Design review of a nanobody against a bacterial sulfurtransferase

The target is a bacterial sulfurtransferase, with the sequence: MGFWDFIFGAKKRQIQLFLENDAVILDVRTKKEFDAGAIPNSVHVPLQDLHNHIDKLKAMNTAFVVCCEAGVRASKAVKFLNINNIEATNGGGWHSLAKNYNLMN

The starting nanobody is: EVQLVESGGGLVQPGRSLTLSCAASGFTDDNYGMGWYRQAPGKQRELVAIMFDTVTDYADSVKGRFTISRDNAKNSIYLQMNSLRPEDTALYYCAARFDGSEEFYWGQGTQVTVSS

Predicted starting complex, target first:
Amino acid sequence: MGFWDFIFGAKKRQIQLFLENDAVILDVRTKKEFDAGAIPNSVHVPLQDLHNHIDKLKAMNTAFVVCCEAGVRASKAVKFLNINNIEATNGGGWHSLAKNYNLMN
Amino acid sequence: EVQLVESGGGLVQPGRSLTLSCAASGFTDDNYGMGWYRQAPGKQRELVAIMFDTVTDYADSVKGRFTISRDNAKNSIYLQMNSLRPEDTALYYCAARFDGSEEFYWGQGTQVTVSS
């Protein structure tokens, strides 16, 4: 089918592979946003605090699927994590991530 | 309202380089891909390059010469065009599409002319 179906499908397969390999959900929203609702078992580190938590995240020895409200903050977080040799991928908005991968169980 | 505004087109000699920019505004979430299409006189509009997040794809005719990239801070995508050929002459359009939708958003286009 089209090139567009390919690139959208490729992203979904990437996220599926992360989750199949026990990647942890990293939510980079504010505390207020996180307290109002979040994916169960996710790790919460607001984007502005991420630099202070690099050693803790490295010590977890895991890959991360990063989410936020709409995906923009998650994109910034993924770039910062990757520069620090932490494997991460952008999971987009947390509502869509939870729905698309059945994570609210 | 979604708007896409292209810039960077012009007249260049064969073998030279040119960078196109597309500024996007009016999107309420990030669940959309962006890309470049082109249309030469008398031809159908054709895909050049597309991307969603970090995943990209290219038309065979431009692979190795063109690179699509994104600056999320500016809500912009770029097309770096190297080793330009006369057959790259076309009106280049920025396009966007949401996952799960068949609707496209289009810019007005920017002309690239490769000629001696």

Every structure and binding outcome described here comes from computation rather than experiment.

The first variant changes F to W at binder position 52, in CDR2, where the phenylalanine rests against the target's I7, F8 and K11. Binding is expected to decrease relative to the starting design, which remains the current lead. The variant cannot be placed on the target with confidence. The larger indole may not fit a space that accommodates a phenyl ring.

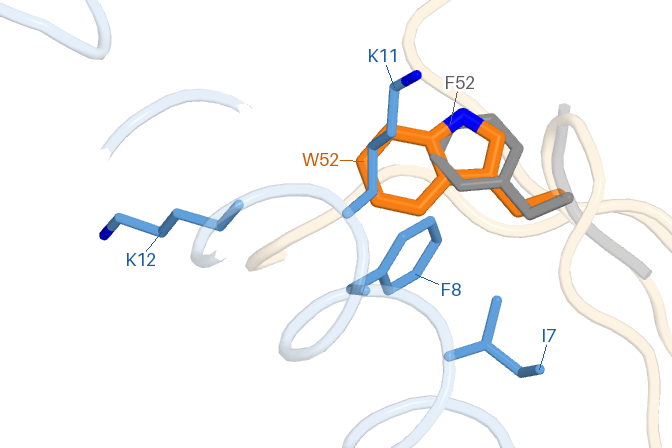
F to W at position 52, with the old side chain in gray, the new one in orange and target I7, F8, K11 and K12 in blue. Only one of the repeated predictions is pictured each time, with dashes for its possible hydrogen bonds; a bond that most other predictions lack is treated as absent in the text.

D to E at position 57 lengthens a CDR2 side chain that touches the target's F3 and F6. The substitution is predicted to be roughly binding-neutral and is not kept. Glutamate retains F6 and trades F3 for I7, apparently an even exchange.

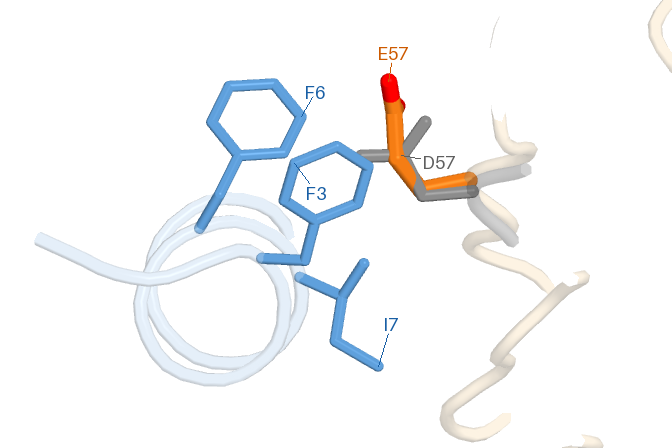
D to E at position 57, beside target F3, F6 and I7.

The next variant pairs G to R at position 35, in CDR1, with T to I at position 56, in CDR2. The glycine only grazes target W4, as the threonine does F6 and I7. The pair yields a binder modelled to grip far less firmly than the current lead. No reliable pose emerges. Arginine may crowd W4, but the two effects cannot be separated here.

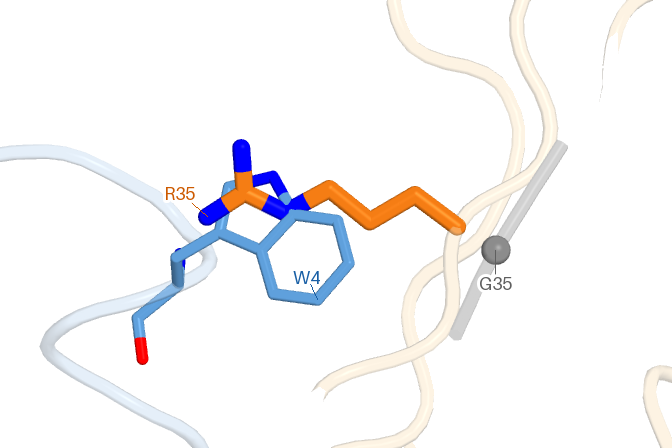
G to R at position 35, overlaid on the current lead's pose near target W4.

G to Y at position 33 adds a ring where CDR1 lightly brushes the target's W4 and F8. This binder is predicted to underperform the current lead. Its placement is uncertain, and one plausible reason is that glycine leaves room the two target rings need.

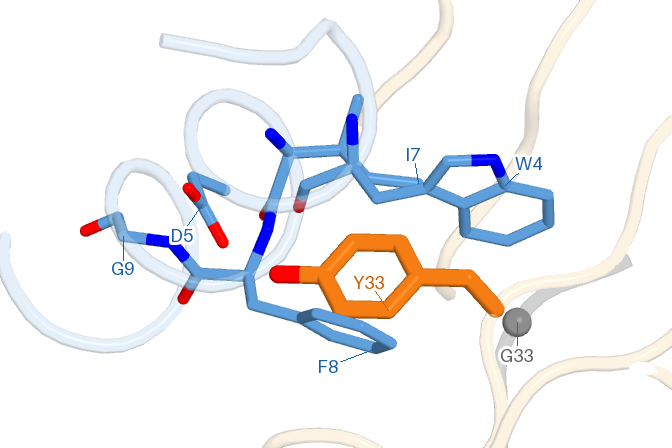
G to Y at position 33, overlaid on the current lead's pose near target W4, I7 and F8.

G to I at position 33 puts a branched aliphatic group in the same spot beside target W4 and F8. The resulting binder is computed to engage less tightly than the current lead, with no dependable pose. Since two different shapes both lose ground, the likely problem is added bulk or the loss of glycine's backbone freedom.

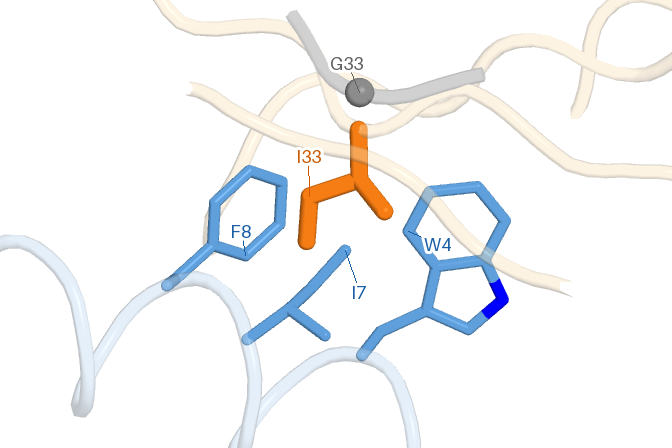
G to I at position 33, overlaid on the current lead's pose near target W4, I7 and F8.

F to Y at position 104 adds a hydroxyl to a CDR3 ring that lies against target W4. Binding is expected to stay about level, and the current lead is unchanged. Tyrosine keeps the packing and adds a hydrogen bond to W4, while binder D53 loses its packing against target K11. The gain and loss may cancel.

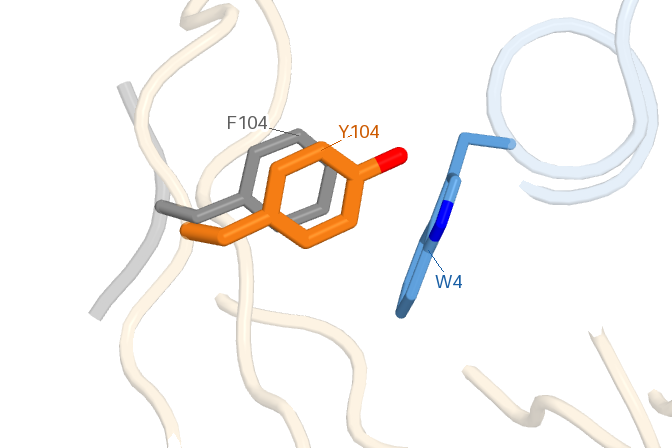
F to Y at position 104, beside target W4.

D to W at position 30 replaces a small CDR1 acid that touches A70 and G71 in a target loop. The substitution is predicted to help binding greatly, and this variant becomes the current lead. Tryptophan contacts the target's K11, G71, N90 and G92, and its backbone hydrogen-bonds to that of A70. The broad ring probably works by spanning helix and loops, where glycines leave backbone open to close packing.

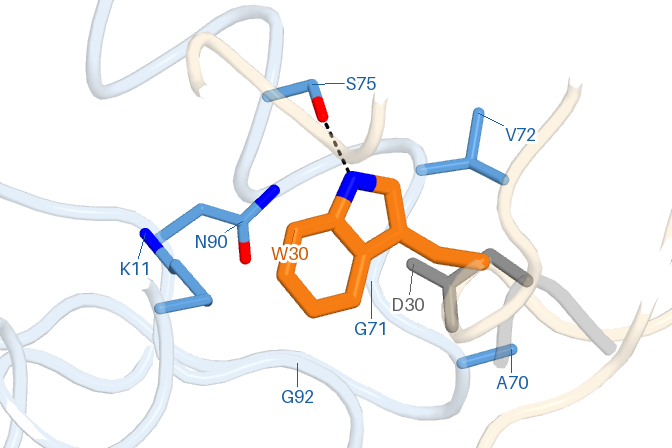
D to W at position 30, among target K11, A70, G71, N90 and G92.

W to V at position 30 shrinks the side chain that now reaches target K11, G71, N90 and G92. It yields a binder expected to grip less firmly than the current lead, so tryptophan stays. Valine preserves the backbone hydrogen bond to A70 and the G71 contact but loses the rest, suggesting that the indole's reach matters.

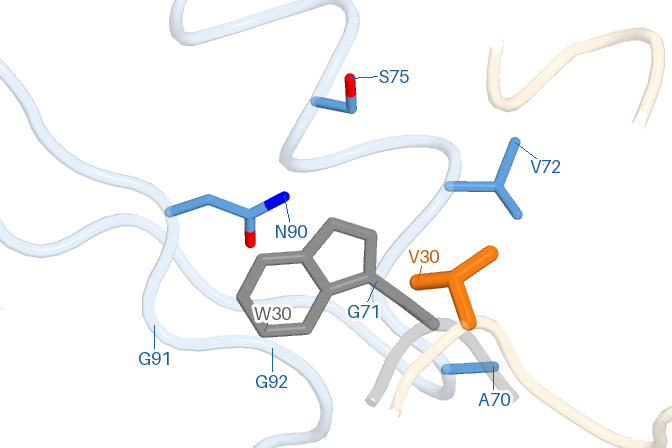
W to V at position 30, near target A70, G71, N90 and G92.

T to S at position 56 removes a methyl group from a residue that skims target F6 and I7. This binder roughly matches the current lead in predicted binding and is not adopted. Serine only brushes I7, so the methyl seems to contribute little.

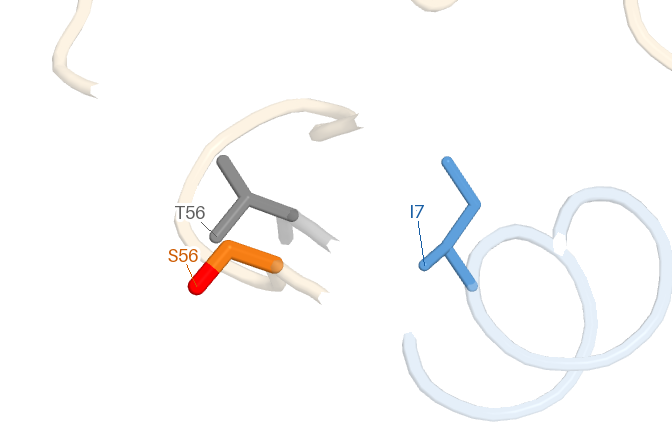
T to S at position 56, beside target I7.

Another variant combines W to N at position 30 with G to M at position 33. The tryptophan bridges target K11 and the neighboring loops, and the glycine sits just within reach of W4 and F8. The binder bearing both is modelled to engage far less tightly than the current lead. It has no trustworthy pose. Both substitutions probably contribute, since shrinking position 30 and enlarging position 33 are each unfavorable in single variants.

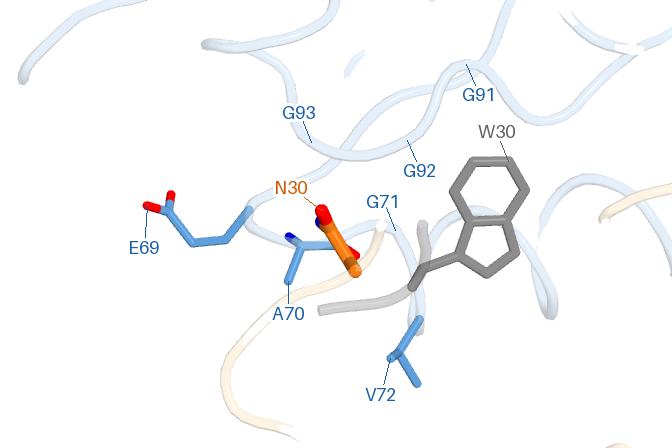
W to N at position 30, overlaid on the current lead's pose near target A70, G71 and G92.

D to Y at position 29 comes with D to V at position 99. In CDR1, D29 touches target A70, while in CDR3, D99 lies against target F8 and forms a salt bridge with K12. Binding is expected to decrease sharply relative to the current lead. The new contacts are uncertain. Valine cannot pair with K12, which is a plausible cost, though the tyrosine may share the blame.

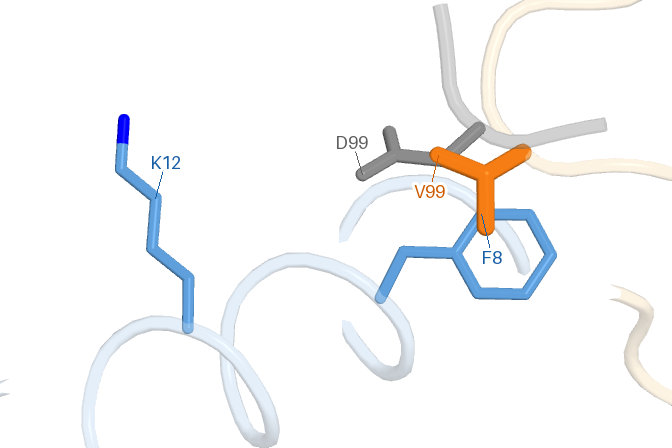
D to V at position 99, beside target F8 and K12.

I to Y at position 50 and V to Y at position 55 bring two rings into CDR2. The isoleucine contacts target F3, W4 and I7, and the valine contacts I7 and A10. Together they are predicted to hinder binding severely and are dropped. Y50 keeps the same partners, but Y55 only grazes I7, A10 and K11. Binder D57 loses target F3 and F6, although binder R97 gains a salt bridge with target D5. The rings may prevent CDR2 from settling against the helix.

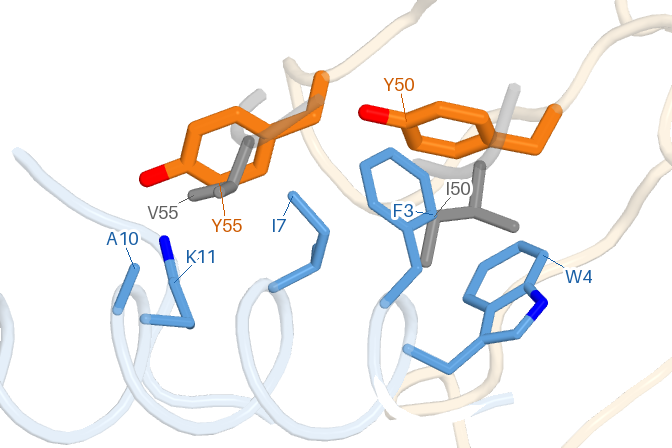
I to Y at position 50 and V to Y at position 55, along target F3, W4, I7, A10 and K11.

G to Y at position 33 is next paired with I to V at position 50, enlarging a residue at the edge of target W4 and F8 while trimming one that meets F3, W4 and I7. This yields a binder computed to grip far less firmly than the current lead. No convincing pose results. The smaller valine apparently fails to make room for tyrosine and may sacrifice packing of its own.

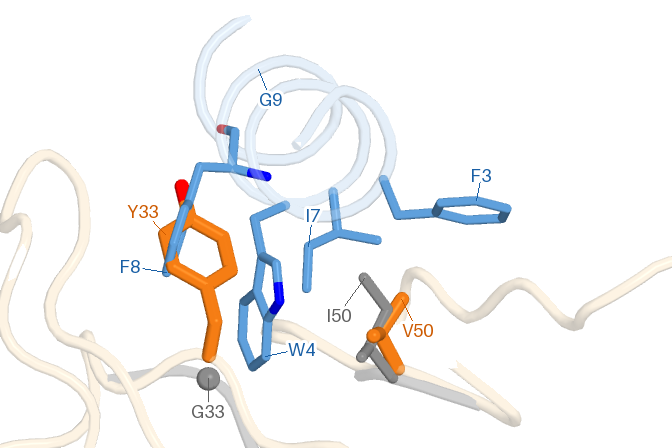
G to Y at position 33 and I to V at position 50, overlaid on the current lead's pose near target F3, W4, I7 and F8.

G to F at position 35 replaces the other CDR1 glycine in glancing contact with target W4. This binder is predicted to underperform the current lead by a wide margin. It cannot be positioned reliably, but the result shows that a large residue here is costly by itself in the models. As with arginine, it probably occupies space that W4 needs.

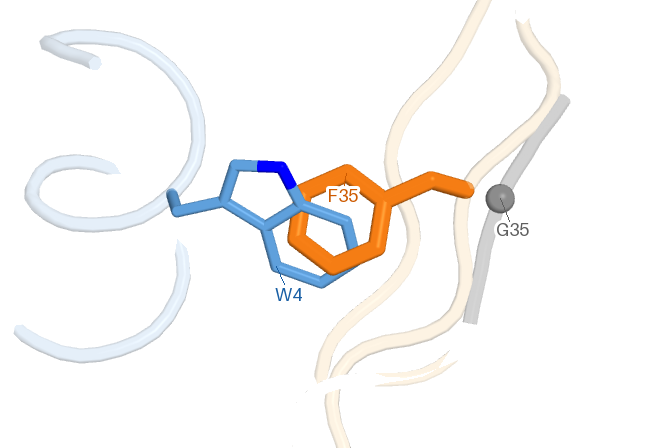
G to F at position 35, overlaid on the current lead's pose near target W4.

R to Y at position 97 changes a CDR3 residue that leans on target W4. The binder bearing it is expected to engage far less tightly than the current lead. Without a credible pose, contacts cannot explain the loss. A flexible, cationic arginine may suit the indole in a way that a rigid tyrosine cannot.

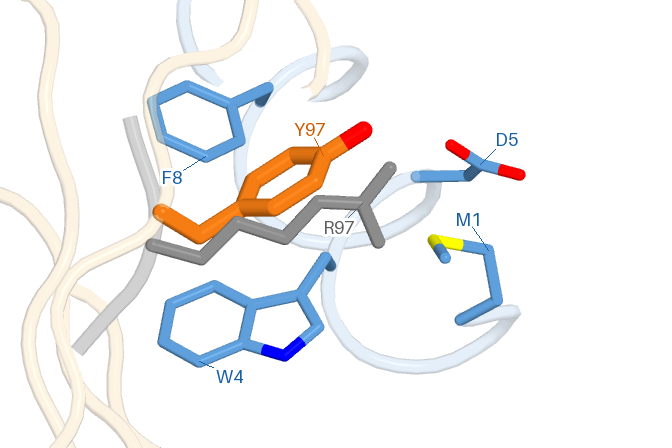
R to Y at position 97, near target M1, W4, D5 and F8.

V to I at position 55 adds one carbon to the CDR2 side chain resting on target I7 and A10. Binding is expected to increase, and this variant becomes the current lead. Isoleucine keeps both contacts and also reaches K11. A modest aliphatic extension seems to fill a gap where the earlier tyrosine sits poorly.

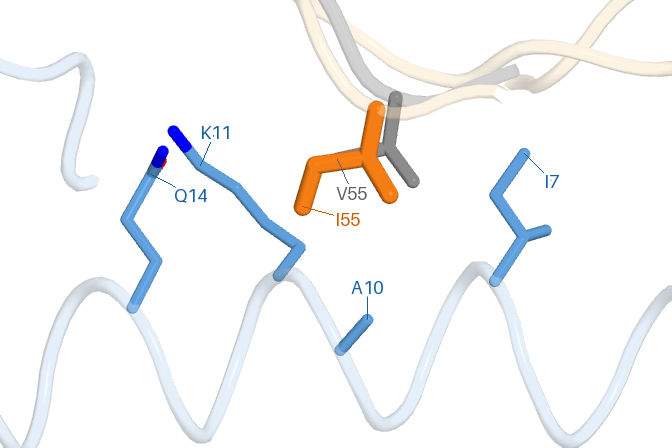
V to I at position 55, beside target I7, A10, K11 and Q14.

D to A at position 57 is combined with F to R at position 98. The aspartate touches target F3 and F6, while the CDR3 phenylalanine has only marginal contact with F8. The pair is predicted to help binding, and both are carried forward. A57 retains only F3, and R98 remains marginal to F8. Binder R97 gains contact with target F8, while binder D29 loses target A70. Removing a charge beside aromatic rings may help, as may a shift in CDR3, but neither substitution can be credited alone.

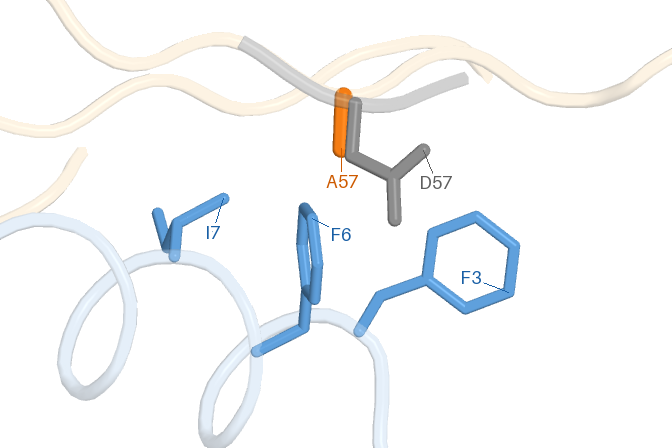
D to A at position 57, beside target F3, F6 and I7.

That variant is the best overall, differing from the start by W30, I55, A57 and R98. Its predicted binding is far better than the start's, with moderate confidence in the modelled interface. Its sequence is: EVQLVESGGGLVQPGRSLTLSCAASGFTDWNYGMGWYRQAPGKQRELVAIMFDTITAYADSVKGRFTISRDNAKNSIYLQMNSLRPEDTALYYCAARRDGSEEFYWGQGTQVTVSS

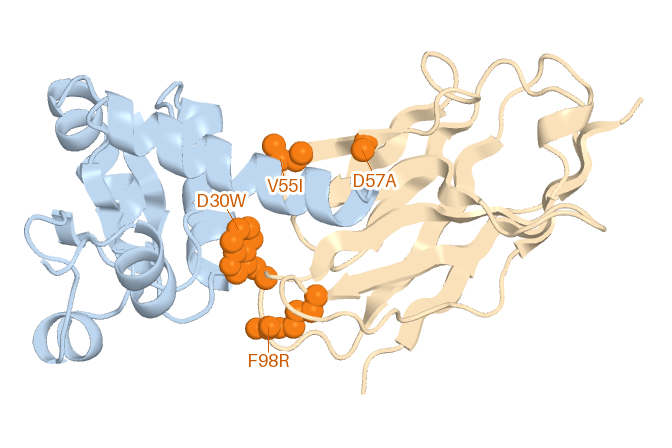
The final complex, with the target in pale blue, the binder in pale orange and side chains that differ from the start as orange spheres.

The predictions favor a binder that covers the hydrophobic face of the target's N-terminal helix, at F3, W4, I7 and F8, and reaches the loops around G71 and G92. On the binder, that means tryptophan at 30 to span helix and loops, isoleucine at 50 and 55, phenylalanine at 52, arginine at 97, and phenylalanine or tyrosine at 104. Framework L47 covers target F3 and framework Y37 hydrogen-bonds to target W4, while binder D53 and D99 pair with target K11 and K12, although none of these four is varied alone. Alanine at 57 and arginine at 98 are favored as a pair, and position 56 accepts threonine or serine.

The predictions argue against replacing the glycines at 33 and 35 with bulky residues, shrinking position 30, enlarging position 52, or placing tyrosine at 97 or at 50 and 55 together. They also disfavor tyrosine at 29 combined with valine at 99. Added bulk is favored mainly beside the target's loops, while the closely fitted helix face appears to accept only small adjustments.